# Editing a nanobody against a sulfur carrier protein

The target is the molybdopterin synthase sulfur carrier subunit from Sphingobacteriaceae.

Target sequence: MITLEFFAGLKDYFPAVMSLEEIPNDIGSLRRYLRGQKPLASALLEQCRFAVDDTFIDEDYRPHHGDIVLVIPPSSGG

Starting nanobody, numbered sequentially along the chain: DVQLVESGGGLVQPGGSLRLSCAASESFFSGKRMAWYRQGPGEQRELVAVIFRSGIAFYADSVKGRFTISRDNAKNMVYLLMSNLRPEDTAVYYCNRNYLGPWGQGTQVTVSS

Folding the sequences together gives this model.
């Protein structure tokens, strides 16, 4: 299981925190899953970055059980 | 056993400033990002600002340009400097490394004319 934390703008589409029981193969798969769940957020999700702890992770990162993934929308880093 | 202590809240007029402080145990603080969250009346707790160990920071759109998160890694302290406060900033403010707790008692910020 992994946990997703959504930043303010994404709160319009997702809860502030969400758990996934099935671990996605990689961050690319995770992004596609989230777009499928909330198609109206697709443009926003395409521009989001992901981080575990204090490290940005890329599309090829393979999540591990217990990861807490921060989803960072564009311009939030500002 | 909660190892987070928030302080610095209070009653302030719109346009005012406050500086919040968070003291954390080394084990809670070390090697982790830290963040400020807030929870208004009847609302879910929301992420306000995040700071990585390196000092790189991110802000919710509603506070960008008005709030500054900072950290002192030697003292295990995190701060939130809040400027140009608005009534909608009224909330209990919490520090943590993530949403999953444990949570401190928080510090109340009230912005009222």
């Amino acid at each position: 299981m992994i946990t997703l934390e959504f930043f303010a703008g994404l709160k319009d589409y997702f809860p502030a925190v969400m758990s996934l029981e099935e671990i996605p193969n990689d961050i690319g798969s995770l992004r596609r899953y989230l777009r499928g769940q909330k198609p109206l957020a697709s443009a926003l999700l395409e521009q989001c970055r992901f981080a575990v702890d204090d490290t940005f992770i890329d599309e090829d990162y393979r999540p591990h059980h217990g990861d807490i993934v921060l989803v960072i929308p564009p311009s939030s880093g500002g | 056993d909660v190892q987070l202590v928030e302080s610095g809240g209070g009653l302030v007029q719109p346009g005012g400033s406050l500086r919040l402080s968070c003291a954390a145990s080394e084990s809670f603080f070390s090697g982790k990002r830290m963040a400020w969250y807030r929870q208004g009346p009847g609302e879910q707790r929301e992420l306000v600002a995040v700071i990585f160990r390196s000092g790189i920071a991110f802000y919710a759109d509603s506070v960008k340009g008005r709030f500054t998160i900072s950290r002192d890694n030697a003292k295990n302290m995190v701060y939130l400097l809040m400027s140009n406060l608005r009534p909608e900033d009224t909330a209990v403010y919490y520090c943590n490394r993530n949403y999953l707790g444990p949570w401190g008692q928080g510090t109340q910020v009230t912005v009222s004319s």

Nothing here has been measured: every structure and outcome is a computed prediction.

## 1. K32→R/Y59→H

Would K32→R/Y59→H be a step backward for this binder?

Prediction: No, more like standing still.

In CDR1, K32 forms a salt bridge with the target's D53, while arginine only grazes D53 and D54. Position 59 in CDR2 stays at the fringe of the target's F7. The binder's E46 and A60 gain contacts with the target's K11 and F7, possibly offsetting the lost bridge. The starting design remains the parent, the best design so far.

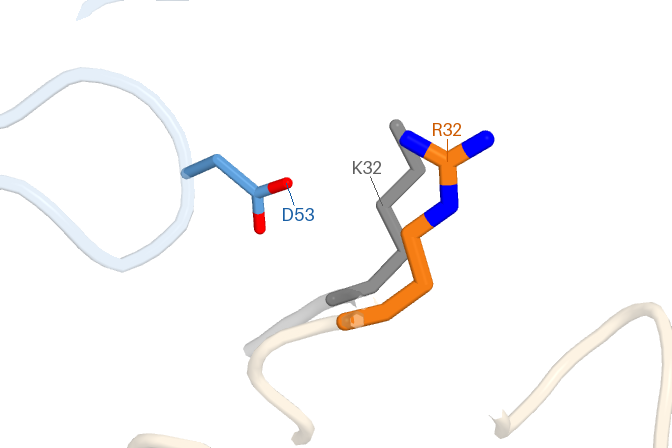
K32→R near the target's D53, with the old side chain gray, the new one orange and target residues blue. Throughout, dashed lines are the polar contacts of just the one model drawn; the discussion ignores those that don't recur across predictions.

## 2. F52→K/R53→H

Does binding go down after F52→K/R53→H?

Prediction: Yes, it drops sharply.

In the parent's CDR2, F52 rests against the target's D54 and F56, and R53 pairs with D54. The variant cannot be placed reliably on the target. Lysine is a poor substitute for an aromatic surface and histidine is mostly uncharged, so either edit could be responsible.

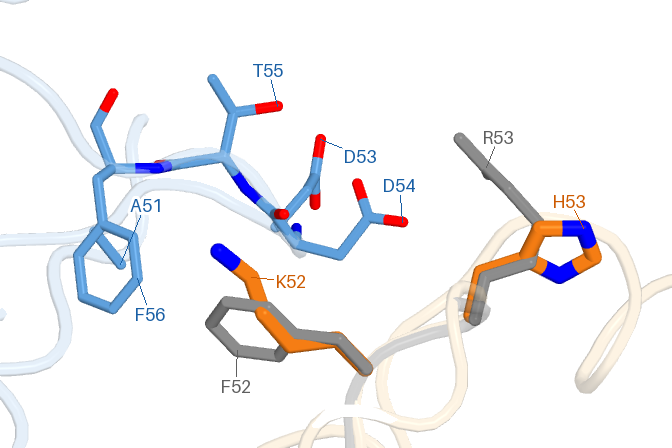
F52→K/R53→H laid onto the parent's pose, near the target's D53, D54 and F56.

## 3. F58→Y

Quick check on F58→Y: gain, loss or wash?

Prediction: Gain.

This CDR2 ring lies against a hydrophobic patch formed by the target's F7, F56 and I72. Tyrosine keeps that packing and adds a hydrogen bond to the target's R49, a likely source of the gain. The binder's F52 also picks up the target's A51 and I72, and L100 reaches the target's T3. This variant becomes the parent.

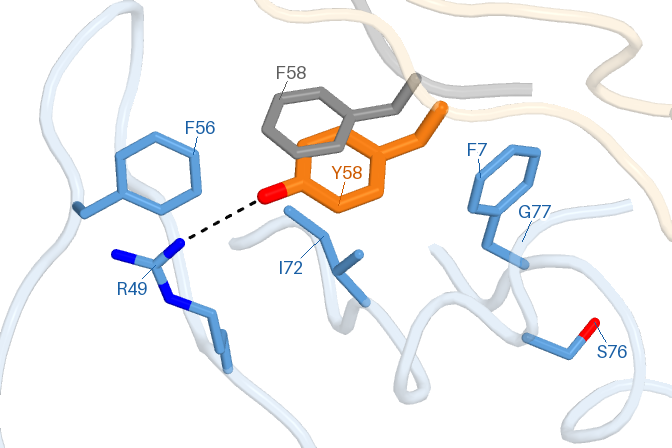
F58→Y among the target's F7, R49, F56 and I72.

## 4. G31→S/L100→F

Could G31→S/L100→F strengthen binding?

Prediction: No, it likely weakens it.

Serine at CDR1 position 31 only skims the target's D53 and D54, much as glycine skimmed D54. In CDR3, phenylalanine meets the same target residues as leucine, T3 and I68. The contacts don't explain the loss, and the parent stays.

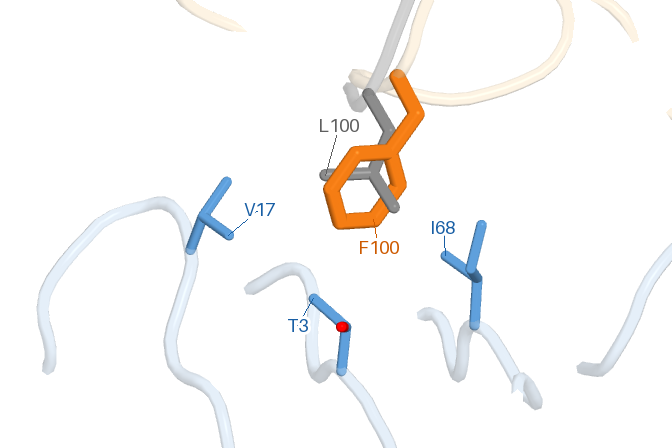
L100→F beside the target's T3, V17 and I68.

## 5. R53→S/Y58→L

Does the R53→S/Y58→L variant bind less well than the parent?

Prediction: No, about as well.

Serine trades the salt bridge with the target's D54 for a hydrogen bond, and the binder's R33 gains a backbone hydrogen bond to D54. Leucine holds the target's F7 and I72 but loses F56 and R49. A gain at 53 may be masking a loss at 58. Neither edit is kept.

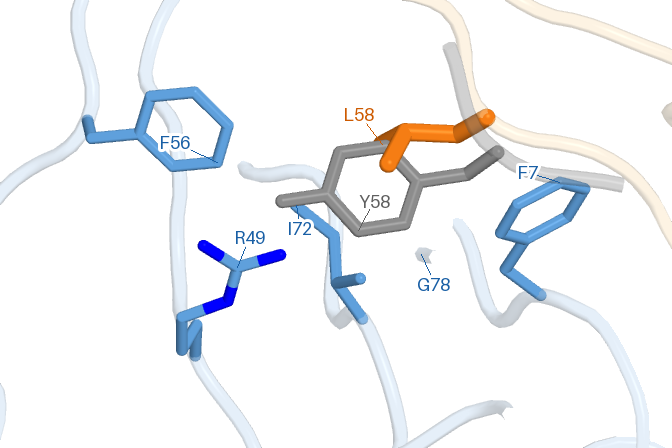
Y58→L facing the target's F7, R49, F56 and I72.

## 6. G31→D/R33→N

Is G31→D/R33→N something I'd regret ordering?

Prediction: Probably; binding gets much worse.

The parent's R33, in CDR1, hydrogen-bonds to the backbone of the target's D53 and lies against D53 and L70. Asparagine is shorter and neutral, while aspartate at 31 brings negative charge near the target's D54. Both seem ill suited to this acidic loop, though the modelled complex is too uncertain to show new contacts.

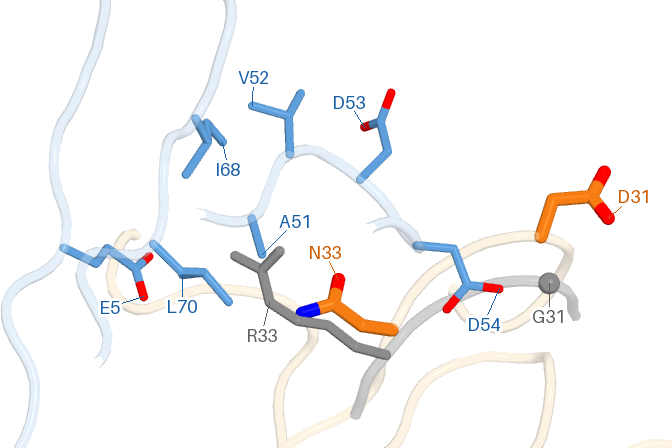
G31→D/R33→N near the target's D53, D54 and L70.

## 7. V50→I/L100→Y

Would V50→I/L100→Y set the binder back?

Prediction: Yes, a long way.

The binder's V50, in CDR2, sits against the target's F7 and L70, and L100 against its T3 and I68. Both replacements are larger, and no trustworthy binding geometry emerges. Crowding is plausible, especially as a ring at 100 also featured in variant 4.

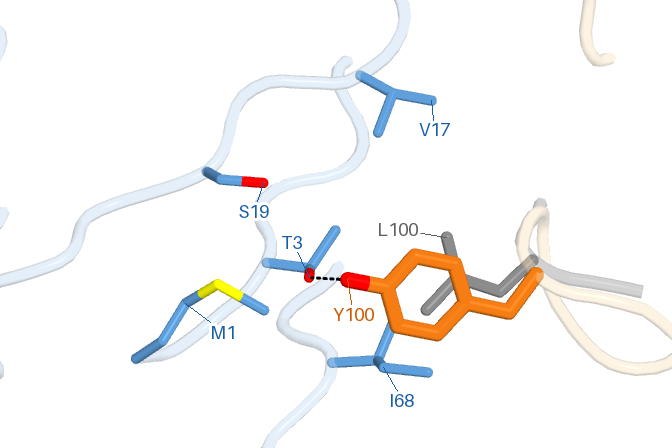
L100→Y near the target's T3, V17 and I68.

## 8. R53→S/Y59→F

After R53→S/Y59→F, does binding fall?

Prediction: No, it rises instead.

Serine again hydrogen-bonds to the target's D54, this time with Y58 intact. Position 59, previously just brushing the target's F7 and A8, now makes a backbone-to-backbone hydrogen bond with S76 in the target's tail. The binder's Y58 also reaches S76, and its D61 meets A8. Neither edit can claim the credit alone, and both enter the new parent.

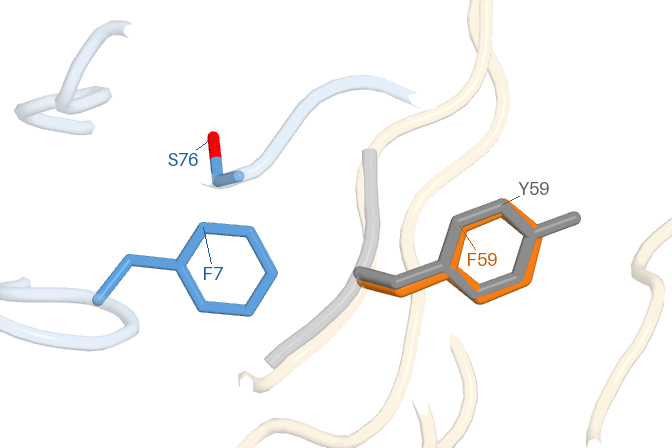
Y59→F beside the target's F7 and S76.

## 9. Y58→A

Where does Y58→A land: gain, loss or wash?

Prediction: Loss.

Tyrosine spans the target's F7, F56, I72, S76 and G77 and hydrogen-bonds to R49. Alanine retains only F7, and the binder's D61 loses the target's A8. This lone edit shows that the large side chain matters, probably by covering the hydrophobic patch. Y58 stays.

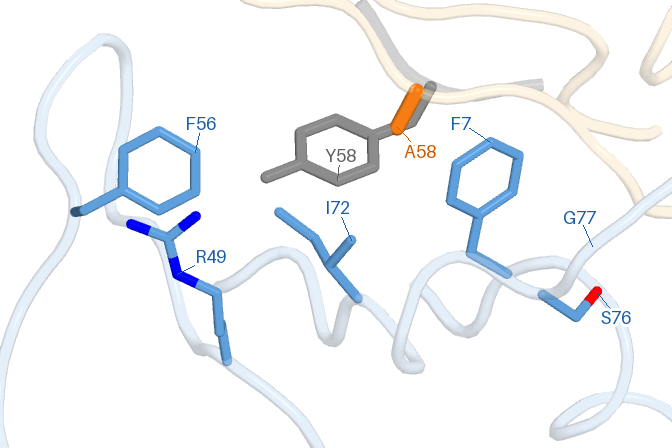
Y58→A opposite the target's F7, R49, F56, I72 and S76.

## 10. F59→Y/Y99→A

Could F59→Y/Y99→A boost binding?

Prediction: No, binding likely stays level.

With tyrosine back at 59, the binder's positions 58 and 59 both let go of the target's S76. In CDR3, alanine at 99 loses the target's V17 but keeps the backbone hydrogen bond to E5, which needs no particular side chain. The ring at 99 looks dispensable, but the parent is unchanged.

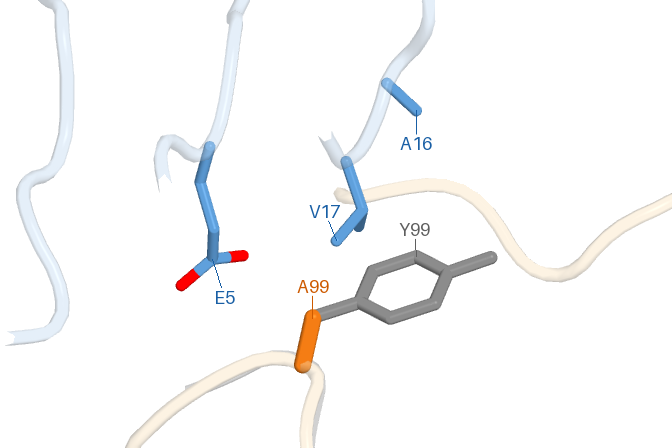
Y99→A beside the target's E5, A16 and V17.

## 11. K32→R/V50→T

Does K32→R/V50→T bind more weakly than the parent?

Prediction: No, it binds better.

Arginine keeps the salt bridge to the target's D53 and also lies against that residue, while the binder's R33 shifts its packing from D53 to D54. Threonine, valine's polar lookalike, loses the target's F7 and only grazes L70. A snugger fit at the acidic loop may explain the gain, but K32→R brought no benefit in variant 1's setting, and threonine may contribute. Both edits are carried forward.

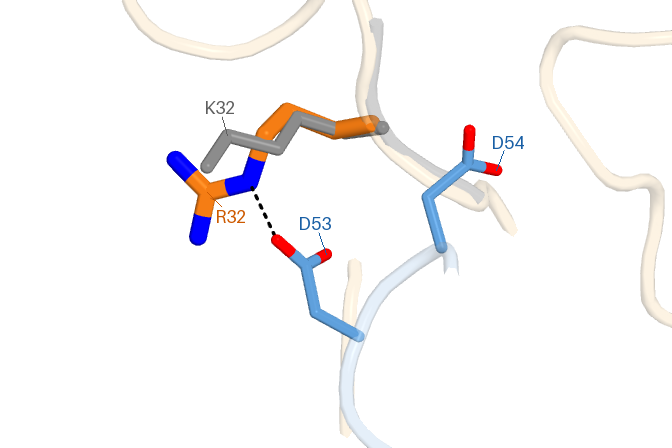
K32→R beside the target's D53 and D54.

## 12. G31→L/R32→K

Would I regret ordering G31→L/R32→K?

Prediction: Probably; binding gets worse.

Lysine preserves the salt bridge to the target's D53 but gives up arginine's extra packing. Leucine, like glycine, hardly reaches the target's D54. The lost packing could matter, as could glycine's backbone freedom, so the parent keeps both residues.

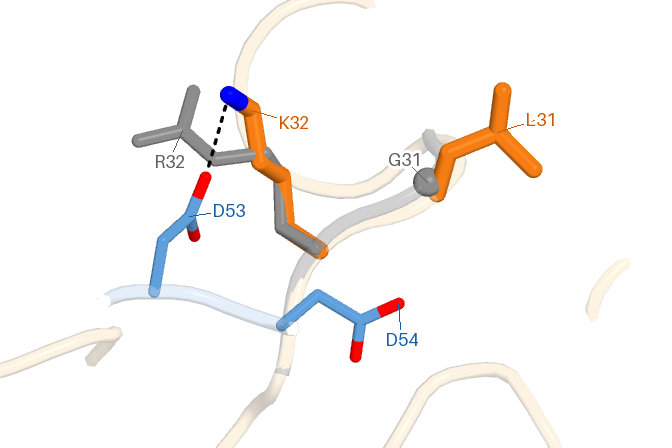
G31→L/R32→K near the target's D53 and D54.

## 13. S53→R/Y58→D

Is S53→R/Y58→D a step backward?

Prediction: Yes, a large one.

The edits remove serine's side-chain bond to the target's D54 and tyrosine's cover over its F7, F56 and I72. The variant's placement is too uncertain to read. Earlier parents accommodated R53, so the likelier culprit is aspartate, a short, charged group facing a hydrophobic patch.

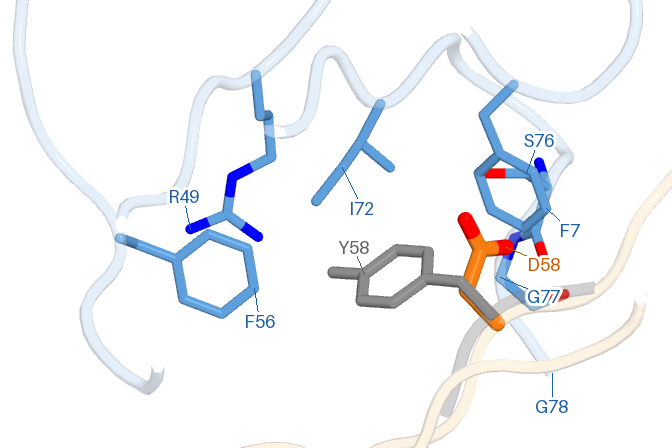
Y58→D laid onto the parent's pose, near the target's F7, R49, F56 and I72.

## 14. A57→V/Y99→R

Does binding decline with A57→V/Y99→R?

Prediction: Yes, steeply.

In CDR2, valine keeps alanine's backbone hydrogen bond with the target's G78. Arginine at 99 retains tyrosine's contacts with the target's E5 and V17 and adds a salt bridge to E5. These contacts don't account for the drop, and neither edit is tested alone. An extra salt bridge evidently guarantees nothing.

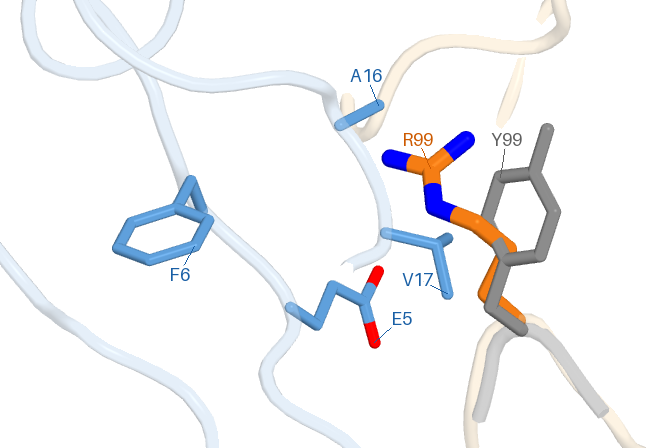
Y99→R beside the target's E5, A16 and V17.

## 15. F59→Y/Y99→S

And F59→Y/Y99→S: gain, loss or wash?

Prediction: Wash.

This time tyrosine at 59 keeps phenylalanine's backbone bond with the target's S76 and its contact with G78. Serine at 99 loses the target's V17 but adds a hydrogen bond to E5 alongside the backbone one. As in variant 10, both positions seem tolerant of these swaps. The parent stays.

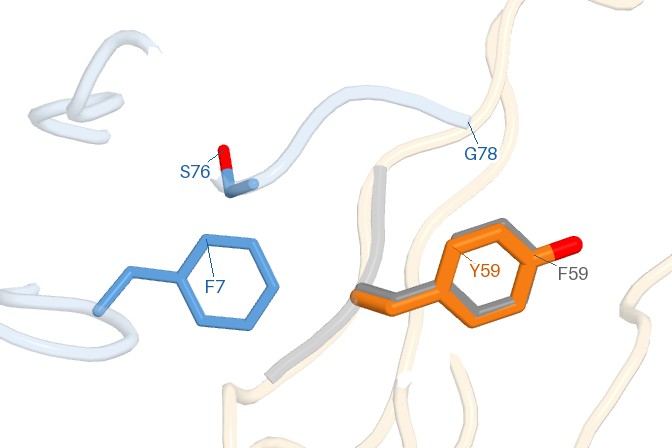
F59→Y near the target's F7, S76 and G78.

## 16. Y58→K

Could Y58→K tighten binding?

Prediction: No, it likely weakens it greatly.

Lysine replaces the ring covering the target's F7, F56 and I72, and brings positive charge near R49, tyrosine's hydrogen-bond partner. No dependable complex is obtained. Since alanine costs less, the charge probably does harm beyond the lost packing.

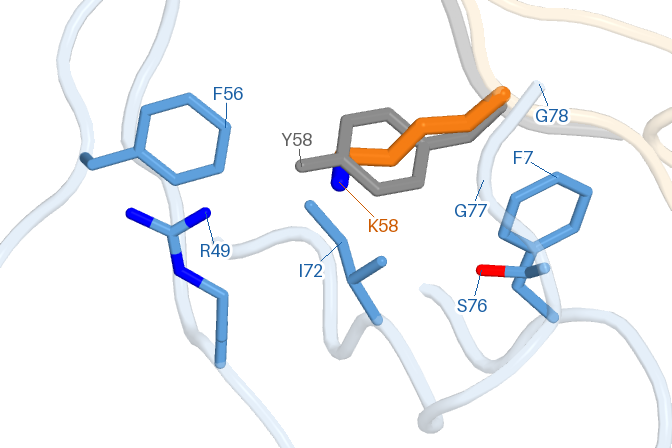
Y58→K laid onto the parent's pose, near the target's F7, R49, F56 and I72.

## What this target wants

The best design is variant 11, carrying K32→R/V50→T/R53→S/F58→Y/Y59→F. It is predicted to bind far better than the start, with a confidently modelled interface.

Final sequence: DVQLVESGGGLVQPGGSLRLSCAASESFFSGRRMAWYRQGPGEQRELVATIFSSGIAYFADSVKGRFTISRDNAKNMVYLLMSNLRPEDTAVYYCNRNYLGPWGQGTQVTVSS

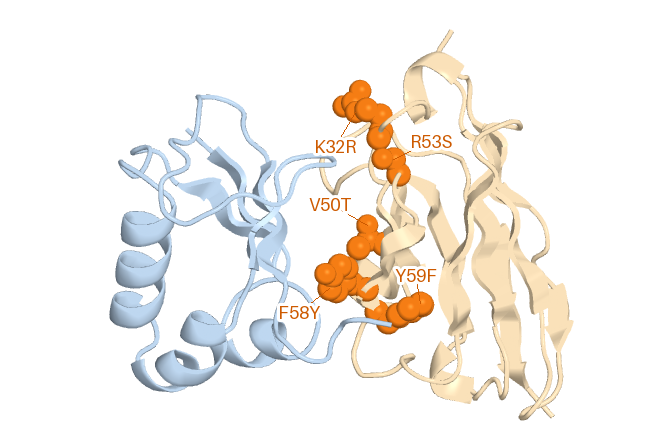
The final complex, with the target pale blue, the binder pale orange and side chains that differ from the start as orange spheres.

The predictions most clearly favor tyrosine at binder position 58, covering the target's F7, F56 and I72 while hydrogen-bonding to R49. The binder's aromatic F52 shares that patch, and its L47 also meets F7.

At the target's acidic D53 and D54, they favor arginines at binder positions 32 and 33 and a small hydrogen-bonding serine at 53, though this evidence comes from paired edits. The same caveat applies to threonine at 50 and to leucine at 100, which lies against the target's T3 and I68.

Binder positions 57, 59 and 99 use backbone hydrogen bonds to hold the target's G78, S76 and E5. Either phenylalanine or tyrosine appears to suit 59, and 99 tolerates small residues. The framework adds polar links, from Y37 to the target's E5, E46 to its K11 and K64 to its tail.

The predictions argue against a charged or tiny side chain at 58. More tentatively, they disfavor replacing G31, R33 or F52, putting a ring at 100, or combining valine at 57 with arginine at 99.